# Fitting a minibinder to an ABM domain protein from Comamonas

A protein surface that mixes hydrocarbon side chains with charged and polar ones poses two problems at once. A partner must fit the nonpolar patches closely enough to displace water, yet leave the polar groups either solvated or paired. This was the task on a largely helical face of an ABM domain-containing protein from Comamonas, and the partner was a minibinder of 69 residues.

Target sequence: MVCSAHPRRPGLTEPLNLIVTLQPRAGCLPDVVSTLTTLAQASRQEAGCLRYDVAVGKELVYLFEAWTDRQALAAHEKEAHFVLGVAALNRLCESQRVEFVEWQGPG

Starting binder sequence: NESIYAFFFSRFSEEEVLERLVEQVKELLKEVGSDEAKEIIREVLEMLKQFGFDPEEIEKFIEKVYDLQ

Computed backbone of the complex, before any changes:
């Protein structure tokens, strides 16, 4: 038996991972997806963006993000595409939730 | 350490978000020459259209960026 442990690094430069869950208002699912597609194209060009993926479920839309560090996320939150995208999503969604997560490795 | 995602999603009207954008654009425009400024403004206007802002909201944005009030 060989168990490859992946100890968590001391909290220095670990990526920030987050999941955004969006509930579109009635009839707004296509517009939410379009908005997120535009936002993702711009966000992926940012130097600190490691992941920016959109997934569409039956009723909800999910956004999976990873940023190199907190400074990268703070820079993202100052971008015009972030500010405009959030305003549009507030208009189009009944609710939104943001969760910072730690991805679990394969078992 | 709070992300501003939750703050924006739960607190700000569209007008407050646009005001923050105006300030950010004005700061960027201080750092660039006129050709880059024109390109930045064009890109922001295109984003406003792509994100569903109507012509009146775009007009207000332009007026505030250039202090035309």
């Amino acid at each position: 038996m060989v168990c490859s442990a992946h100890p968590r690094r001391p909290g220095l430069t670990e990526p920030l991972n987050l999941i955004v869950t969006l509930q579109p208002r009635a009839g707004c699912l296509p517009d939410v997806v379009s908005t997120l597609t535009t936002l993702a194209q711009a966000s992926r060009q940012e130097a600190g963006c490691l992941r920016y993926d959109v997934a569409v479920g039956k009723e909800l839309v999910y956004l999976f993000e990873a940023w190199t560090d907190r400074q990268a996320l703070a820079a993202h939150e100052k971008e015009a595409h972030f500010v405009l995208g959030v305003a549009a999503l507030n208009r189009l969604c009944e609710s939104q939730r943001v969760e910072f997560v730690e991805w679990q490795g394969p078992g | 350490n709070e992300s501003i995602y939750a703050f924006f999603f739960s607190r700000f009207s569209e007008e407050e978000v646009l005001e923050r954008l105006v300030e950010q654009v004005k700061e960027l425009l201080k750092e660039v020459g006129s050709d880059e400024a024109k390109e930045i403004i064009r890109e922001v206007l295109e984003m406003l259209k792509q994100f569903g802002f109507d012509p009146e909201e775009i007009e207000k944005f332009i007026e505030k960026v250039y202090d035309l009030q």

All the structures and binding effects described here were computed, and none was measured. Every swap was made in the binder, on the best design so far, and residues of the target are identified as such. The starting design could not be placed on the target with confidence.

## The binder's three helices

The first design changed isoleucine 4 to valine in the first helix and glutamine 24 to glutamate in the second. The pair was predicted to be harmless but brought no gain. Neither version had a reliable position on the target, so there were no contacts to compare, and the starting sequence stayed.

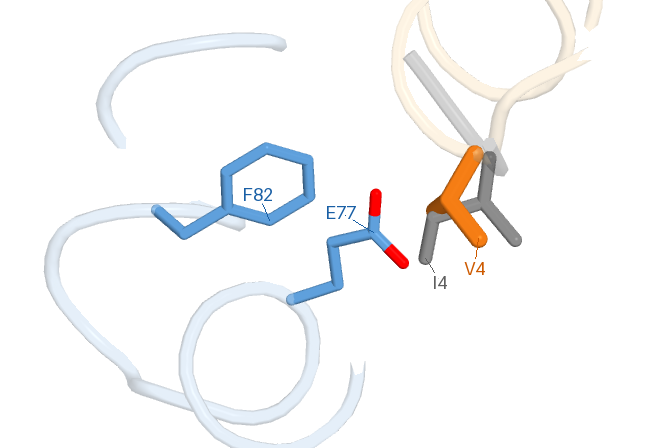
Isoleucine 4 to valine with target Glu77 and Phe82, showing the old side chain in gray, the new one in orange and target residues in blue. The close-ups each come from a single predicted structure, whose polar contacts are dashed; the description keeps to bonds found in a majority of the models.

Changing phenylalanine 51 to tyrosine, in the third helix, put the design behind in the prediction. The swap added a hydroxyl to a nonpolar ring, but with the binder still unplaced, no contact could explain the loss. Phe51 was retained.

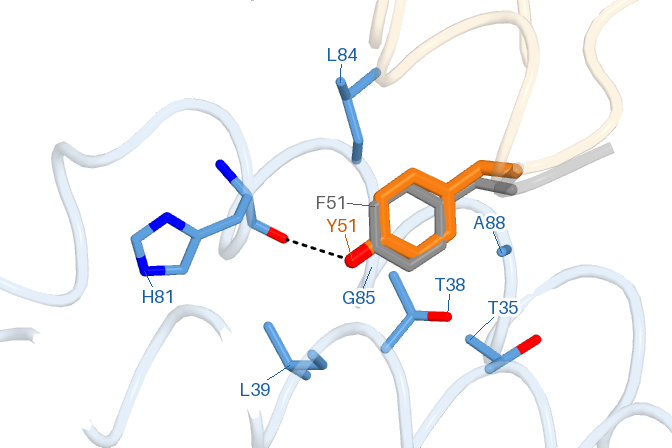
Phenylalanine 51 to tyrosine with target Thr35, Thr38, Leu39, Leu84 and Ala88.

With alanine 6 to arginine, phenylalanine 9 to alanine and glutamate 14 to aspartate, the modelled interface improved. The binder now took up a definite position, in which Asp14 on its second helix formed a salt bridge with target Arg91. Arg6 in the first helix and Ala9 in the following loop made no consistent contact with the target. The shorter acid may have presented its charge well, although the swaps were not tested separately. All three were carried forward.

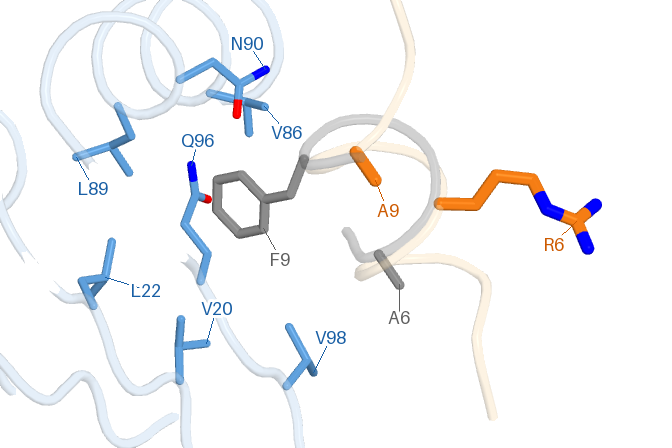
Phenylalanine 9 to alanine and alanine 6 to arginine with target Val86, Asn90, Gln96 and Val98.

Valine 44 to isoleucine, in the third helix, left the prediction essentially level. Neither side chain kept a hold on the target, so the extra carbon apparently had little to cover. Val44 stayed in place.

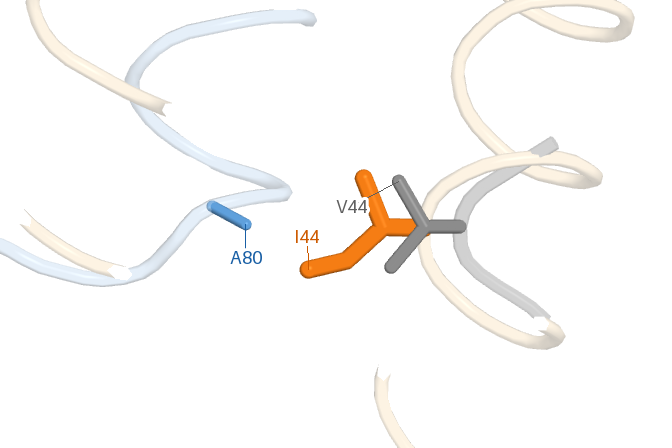
Valine 44 to isoleucine with target Ala80.

## The amino terminus and the second helix

A swap of asparagine 1 to valine was predicted to be harmful. Asn1 had only grazed target Arg70, yet with valine the binder's placement became uncertain. So faint a contact hardly explained the result, and the swap was dropped.

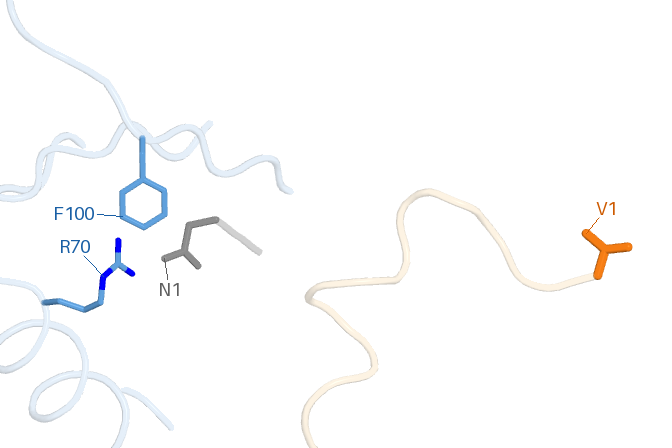
Asparagine 1 to valine, overlaid on the earlier pose, with target Arg70 and Phe100.

When valine 17 went to alanine, the design came out far ahead in the prediction. Val17, in the second helix, had rested against target Val83 and Ala87, whereas Ala17 touched only Val83. The binder's Phe12 and Arg20 now reached that same target valine, while its Ile4 lost contact with target Val98. Removing a branched side chain probably let the surrounding residues settle more closely around the target's Val83, and alanine also suits a helix better than valine does. Ala17 became part of the best design so far.

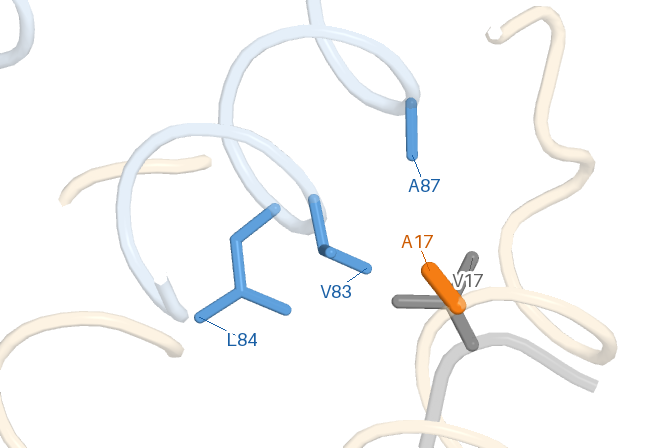
Valine 17 to alanine with target Val83, Leu84 and Ala87.

## The loops and their neighbouring helices

The next design combined leucine 48 to phenylalanine with phenylalanine 53 to leucine, and the modelled interface deteriorated sharply. Leu48 in the third helix and Phe53 in the loop beyond it had both pressed against target Leu84. After the exchange, no dependable binding position remained. The overall composition was unchanged, which suggested that the placement of each shape mattered more than total hydrophobicity. Neither swap was kept.

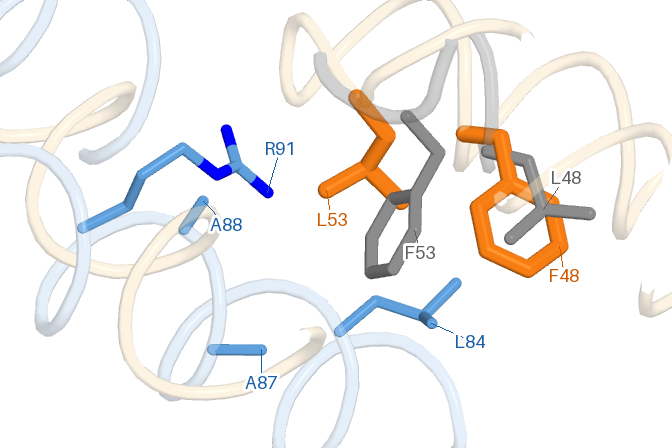
Phenylalanine 53 to leucine and leucine 48 to phenylalanine, overlaid on the earlier pose, with target Leu84, Ala87, Ala88 and Arg91.

Phenylalanine 12 to methionine, alanine 17 to isoleucine and glutamine 24 to alanine were together predicted to be very harmful. Phe12, in the loop after the first helix, had covered target Val83, Val86 and Ala87. Ala17 had touched target Val83, and Gln24 had hydrogen-bonded to the backbone of target Lys78. The variant could no longer be placed reliably and was discarded. Renewed crowding at position 17 was a plausible cause, though the other swaps could have contributed.

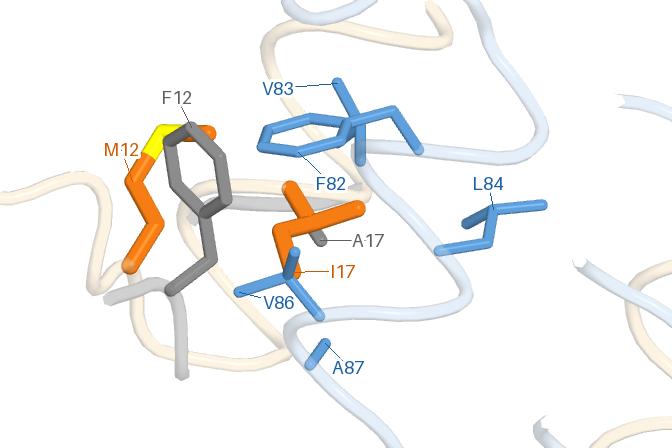
Phenylalanine 12 to methionine and alanine 17 to isoleucine, overlaid on the earlier pose, with target Val83, Val86 and Ala87.

Changing phenylalanine 7 to tyrosine and glycine 52 to lysine was predicted to be harmless, with no real advantage. Phe7 in the first helix had leaned on target Val98, which Tyr7 only brushed. In the loop after the third helix, Gly52 had skimmed target Arg91, and Lys52 lightly touched both it and target Asp31 without forming a salt bridge. The binder's Phe51 also lost contact with target Leu39. These small rearrangements seemed to be tolerated, but the swaps were not adopted.

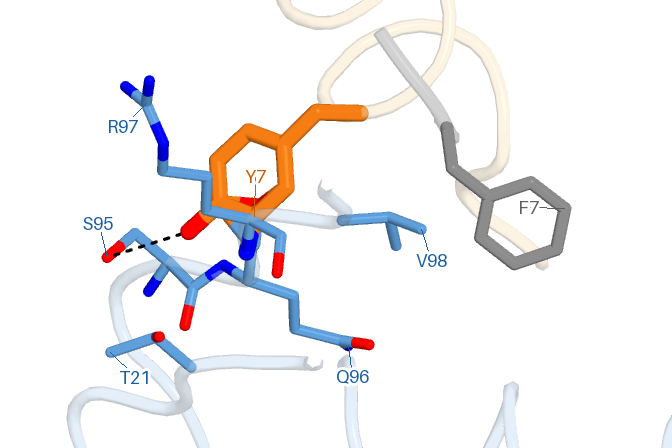
Phenylalanine 7 to tyrosine, with the old binder overlaid on the new pose, alongside target Gln96, Arg97 and Val98.

A design with alanine 17 to leucine and methionine 47 to tryptophan fell far behind in the prediction. Ala17 had fitted against target Val83, and Met47, in the third helix, against target Ala80 and His81. With both enlarged, the binder lost its defined position. Either side chain might have held the helices away from the target, and both swaps were rejected.

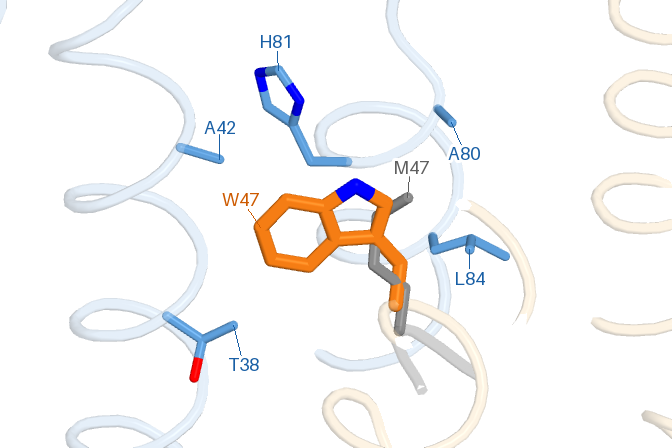
Methionine 47 to tryptophan with target Thr38, Ala80, His81 and Leu84.

After phenylalanine 8 to glutamate, phenylalanine 12 to leucine and phenylalanine 53 to aspartate, the modelled interface deteriorated badly. Phe8 in the first helix had been in slight contact with target Gln96, Phe12 had lain over target Val83, Val86 and Ala87, and Phe53 had met target Leu84. No trustworthy placement survived. Putting a carboxylate beside the target's leucine would be expected to cost hydration without supplying a partner, but no single swap could be blamed. None was retained.

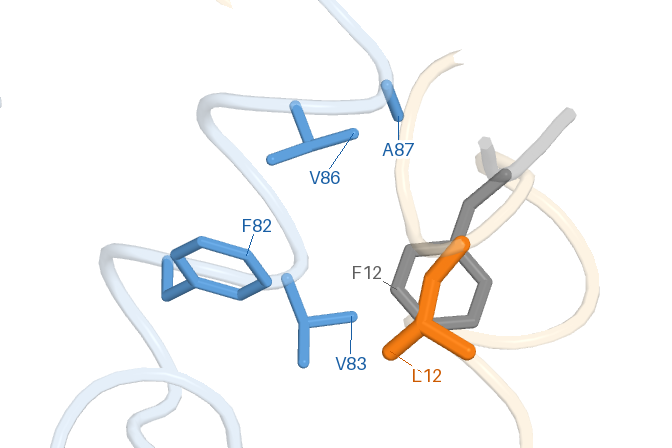
Phenylalanine 12 to leucine, overlaid on the earlier pose, with target Phe82, Val83, Val86 and Ala87.

Arginine 11 to isoleucine, paired with phenylalanine 51 to tyrosine, was predicted to be strongly harmful. The loop residue Arg11 had made only glancing contacts with target Val86, Asn90 and Gln96. Phe51, by contrast, had been enclosed by target Thr35, Thr38, Leu39, His81, Leu84, Gly85 and Ala88, with a backbone hydrogen bond to target Arg91. The variant had no settled position and was set aside. A snug, mostly nonpolar pocket might lack both room and a partner for a hydroxyl, an inference consistent with the earlier loss from Tyr51 alone.

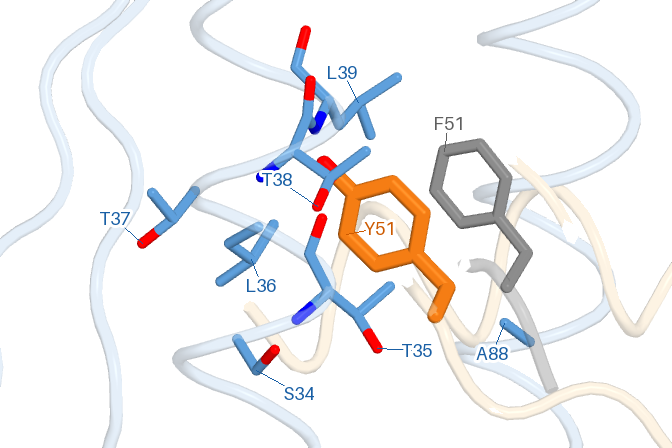
Phenylalanine 51 to tyrosine, overlaid on the earlier pose, with target Thr35, Thr38, Leu39 and Ala88.

## Opposite the target's Val83 and Leu84

The combination of phenylalanine 12 to leucine and leucine 21 to methionine came out ahead in the prediction. Leu12 gave up the ring's contacts with target Val86 and Ala87, but stayed on target Val83 and gained a backbone hydrogen bond to target Asn90. In the second helix, Met21 kept the leucine's contacts with target Ala80 and Leu84 and also reached target Val83, perhaps because its unbranched chain could extend farther. Both swaps were kept, with the credit undivided. Leu12 had also been in a design that fared very poorly, so its companions evidently mattered.

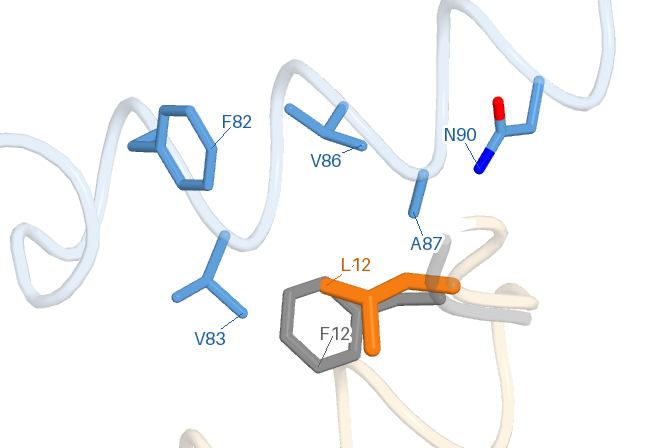
Phenylalanine 12 to leucine with target Val83, Val86, Ala87 and Asn90.

Phenylalanine 53 to methionine, made alone, caused a large deterioration in the modelled interface. Where the ring had sat firmly on target Leu84, Met53 merely skirted that residue and target Arg91. The binder shifted, and its Met21 came away from target Val83. A flexible chain apparently could not provide the support of a flat, rigid ring, so Phe53 remained.

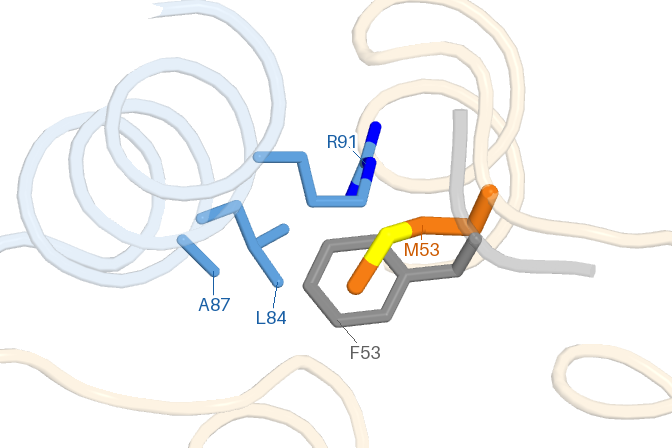
Phenylalanine 53 to methionine with target Leu84, Ala87 and Arg91.

With leucine 12 to serine and phenylalanine 53 to tyrosine, the design finished well behind in the prediction. Ser12 preserved the backbone hydrogen bond to target Asn90 but no longer covered target Val83. Tyr53 stayed against target Leu84 and added a hydrogen bond to its backbone. That bond may have failed to repay the lost nonpolar contact, or the hydroxyl may itself have been costly to bury. Both swaps were discarded.

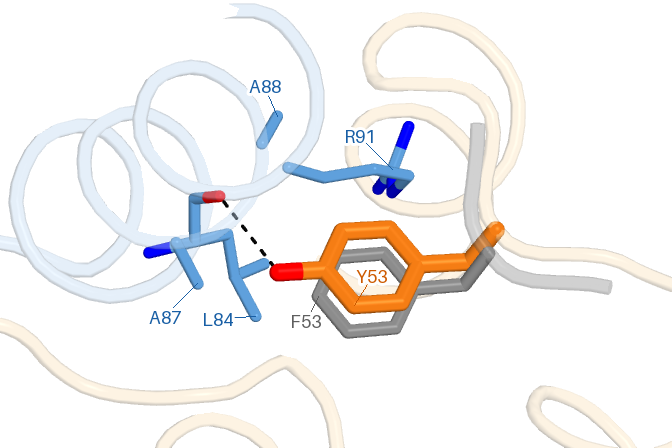
Phenylalanine 53 to tyrosine with target Leu84, Ala87, Ala88 and Arg91.

## Around the target's Ala80 and the binder's first helix

Swapping glutamine 24 to methionine and methionine 47 to leucine was predicted to be helpful. Position 24 traded its hydrogen bond with the backbone of target Lys78 for nonpolar contact with target Ala80. Leu47 held on to target Ala80 and His81 and added target Leu84. Elsewhere, the binder's Ile4 gained a backbone hydrogen bond to target Glu77 and contact with target Phe82, while its Phe8 met target Val86. A more continuous hydrophobic surface plausibly outweighed the lost bond, and the pair was carried forward.

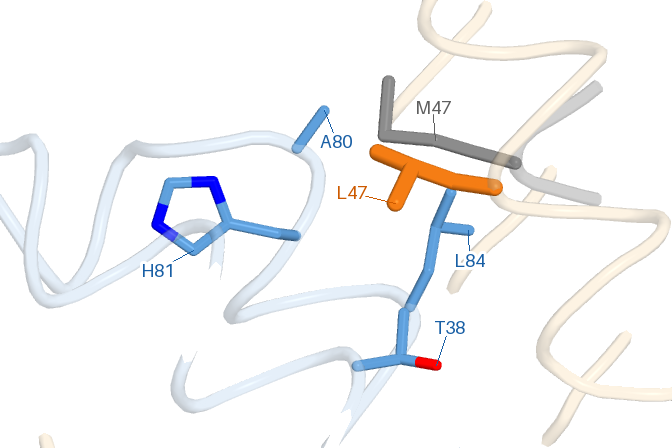
Methionine 47 to leucine with target Thr38, Ala80, His81 and Leu84.

With isoleucine 4 to phenylalanine and valine 44 to isoleucine, the modelled interface improved. Ile4 had touched target Glu77, Phe82 and Val98 and made the backbone bond to Glu77, whereas Phe4 had no lasting target contact. Ile44, like the valine before it, only brushed target Ala80 and Leu84. The binder's Gln50 gained a hydrogen bond to target Thr38, but the contacts of the swapped residues did not explain the improvement. Ile44 alone had made no difference in an earlier background, which left the source of the gain open. Both swaps were kept.

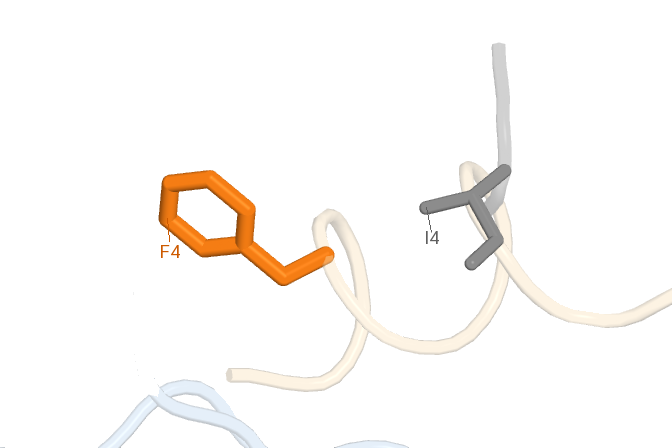
Isoleucine 4 to phenylalanine, with the old binder overlaid on the new pose and no target residue near enough to be drawn.

## What the target wants from a binder

That last design was the best overall, far ahead of the start in the prediction and with a confidently modelled interface.

Final binder sequence: NESFYRFFASRLSDEEALERMVEMVKELLKEVGSDEAKEIIREILELLKQFGFDPEEIEKFIEKVYDLQ

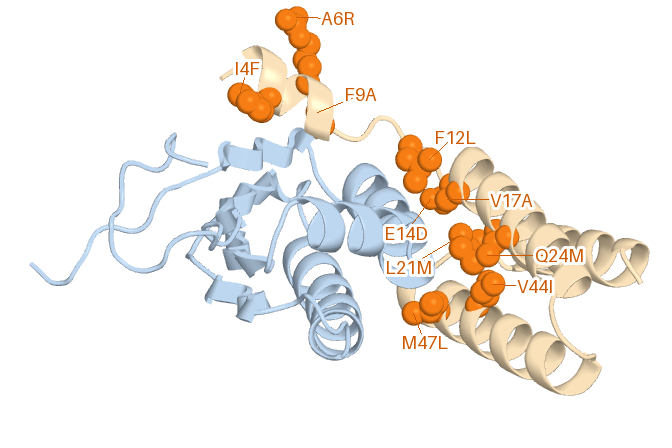
The final complex, with the target in pale blue, the binder in pale orange and side chains that differ from the start as orange spheres.

The predictions favored close nonpolar cover of the target helix bearing Ala80, Val83 and Leu84. On the binder, Leu12, Arg20 and Met21 surrounded the target's Val83. Met21, Met24 and Leu47 covered its Ala80, and Met21, Leu47, Leu48, Phe51 and Phe53 gathered around its Leu84. Plain phenyl rings were preferred at binder positions 51 and 53, with Phe51 filling the pocket between the target's Thr35, Leu39 and Ala88. Position 17 did best with a small side chain, and positions 12, 21, 24 and 47 did well with medium-sized hydrophobic ones. Farther out, the binder's Phe8 rested on target Val98.

The favored polar contacts lay around this core: binder Asp14 paired with target Arg91, binder Gln50 bonded to target Thr38, and backbone hydrogen bonds linked binder Leu12 to target Asn90 and binder Phe51 to target Arg91.

The predictions argued against tyrosine at binder position 51, methionine at 53 and valine at 1, each of which lost on its own. Leucine, aspartate or tyrosine at 53, leucine or isoleucine at 17, serine at 12, tryptophan at 47 and phenylalanine at 48 appeared only in losing combinations, so those warnings were less certain. Overall, the predictions favored side chains sized to their space over added bulk or an extra hydrogen bond.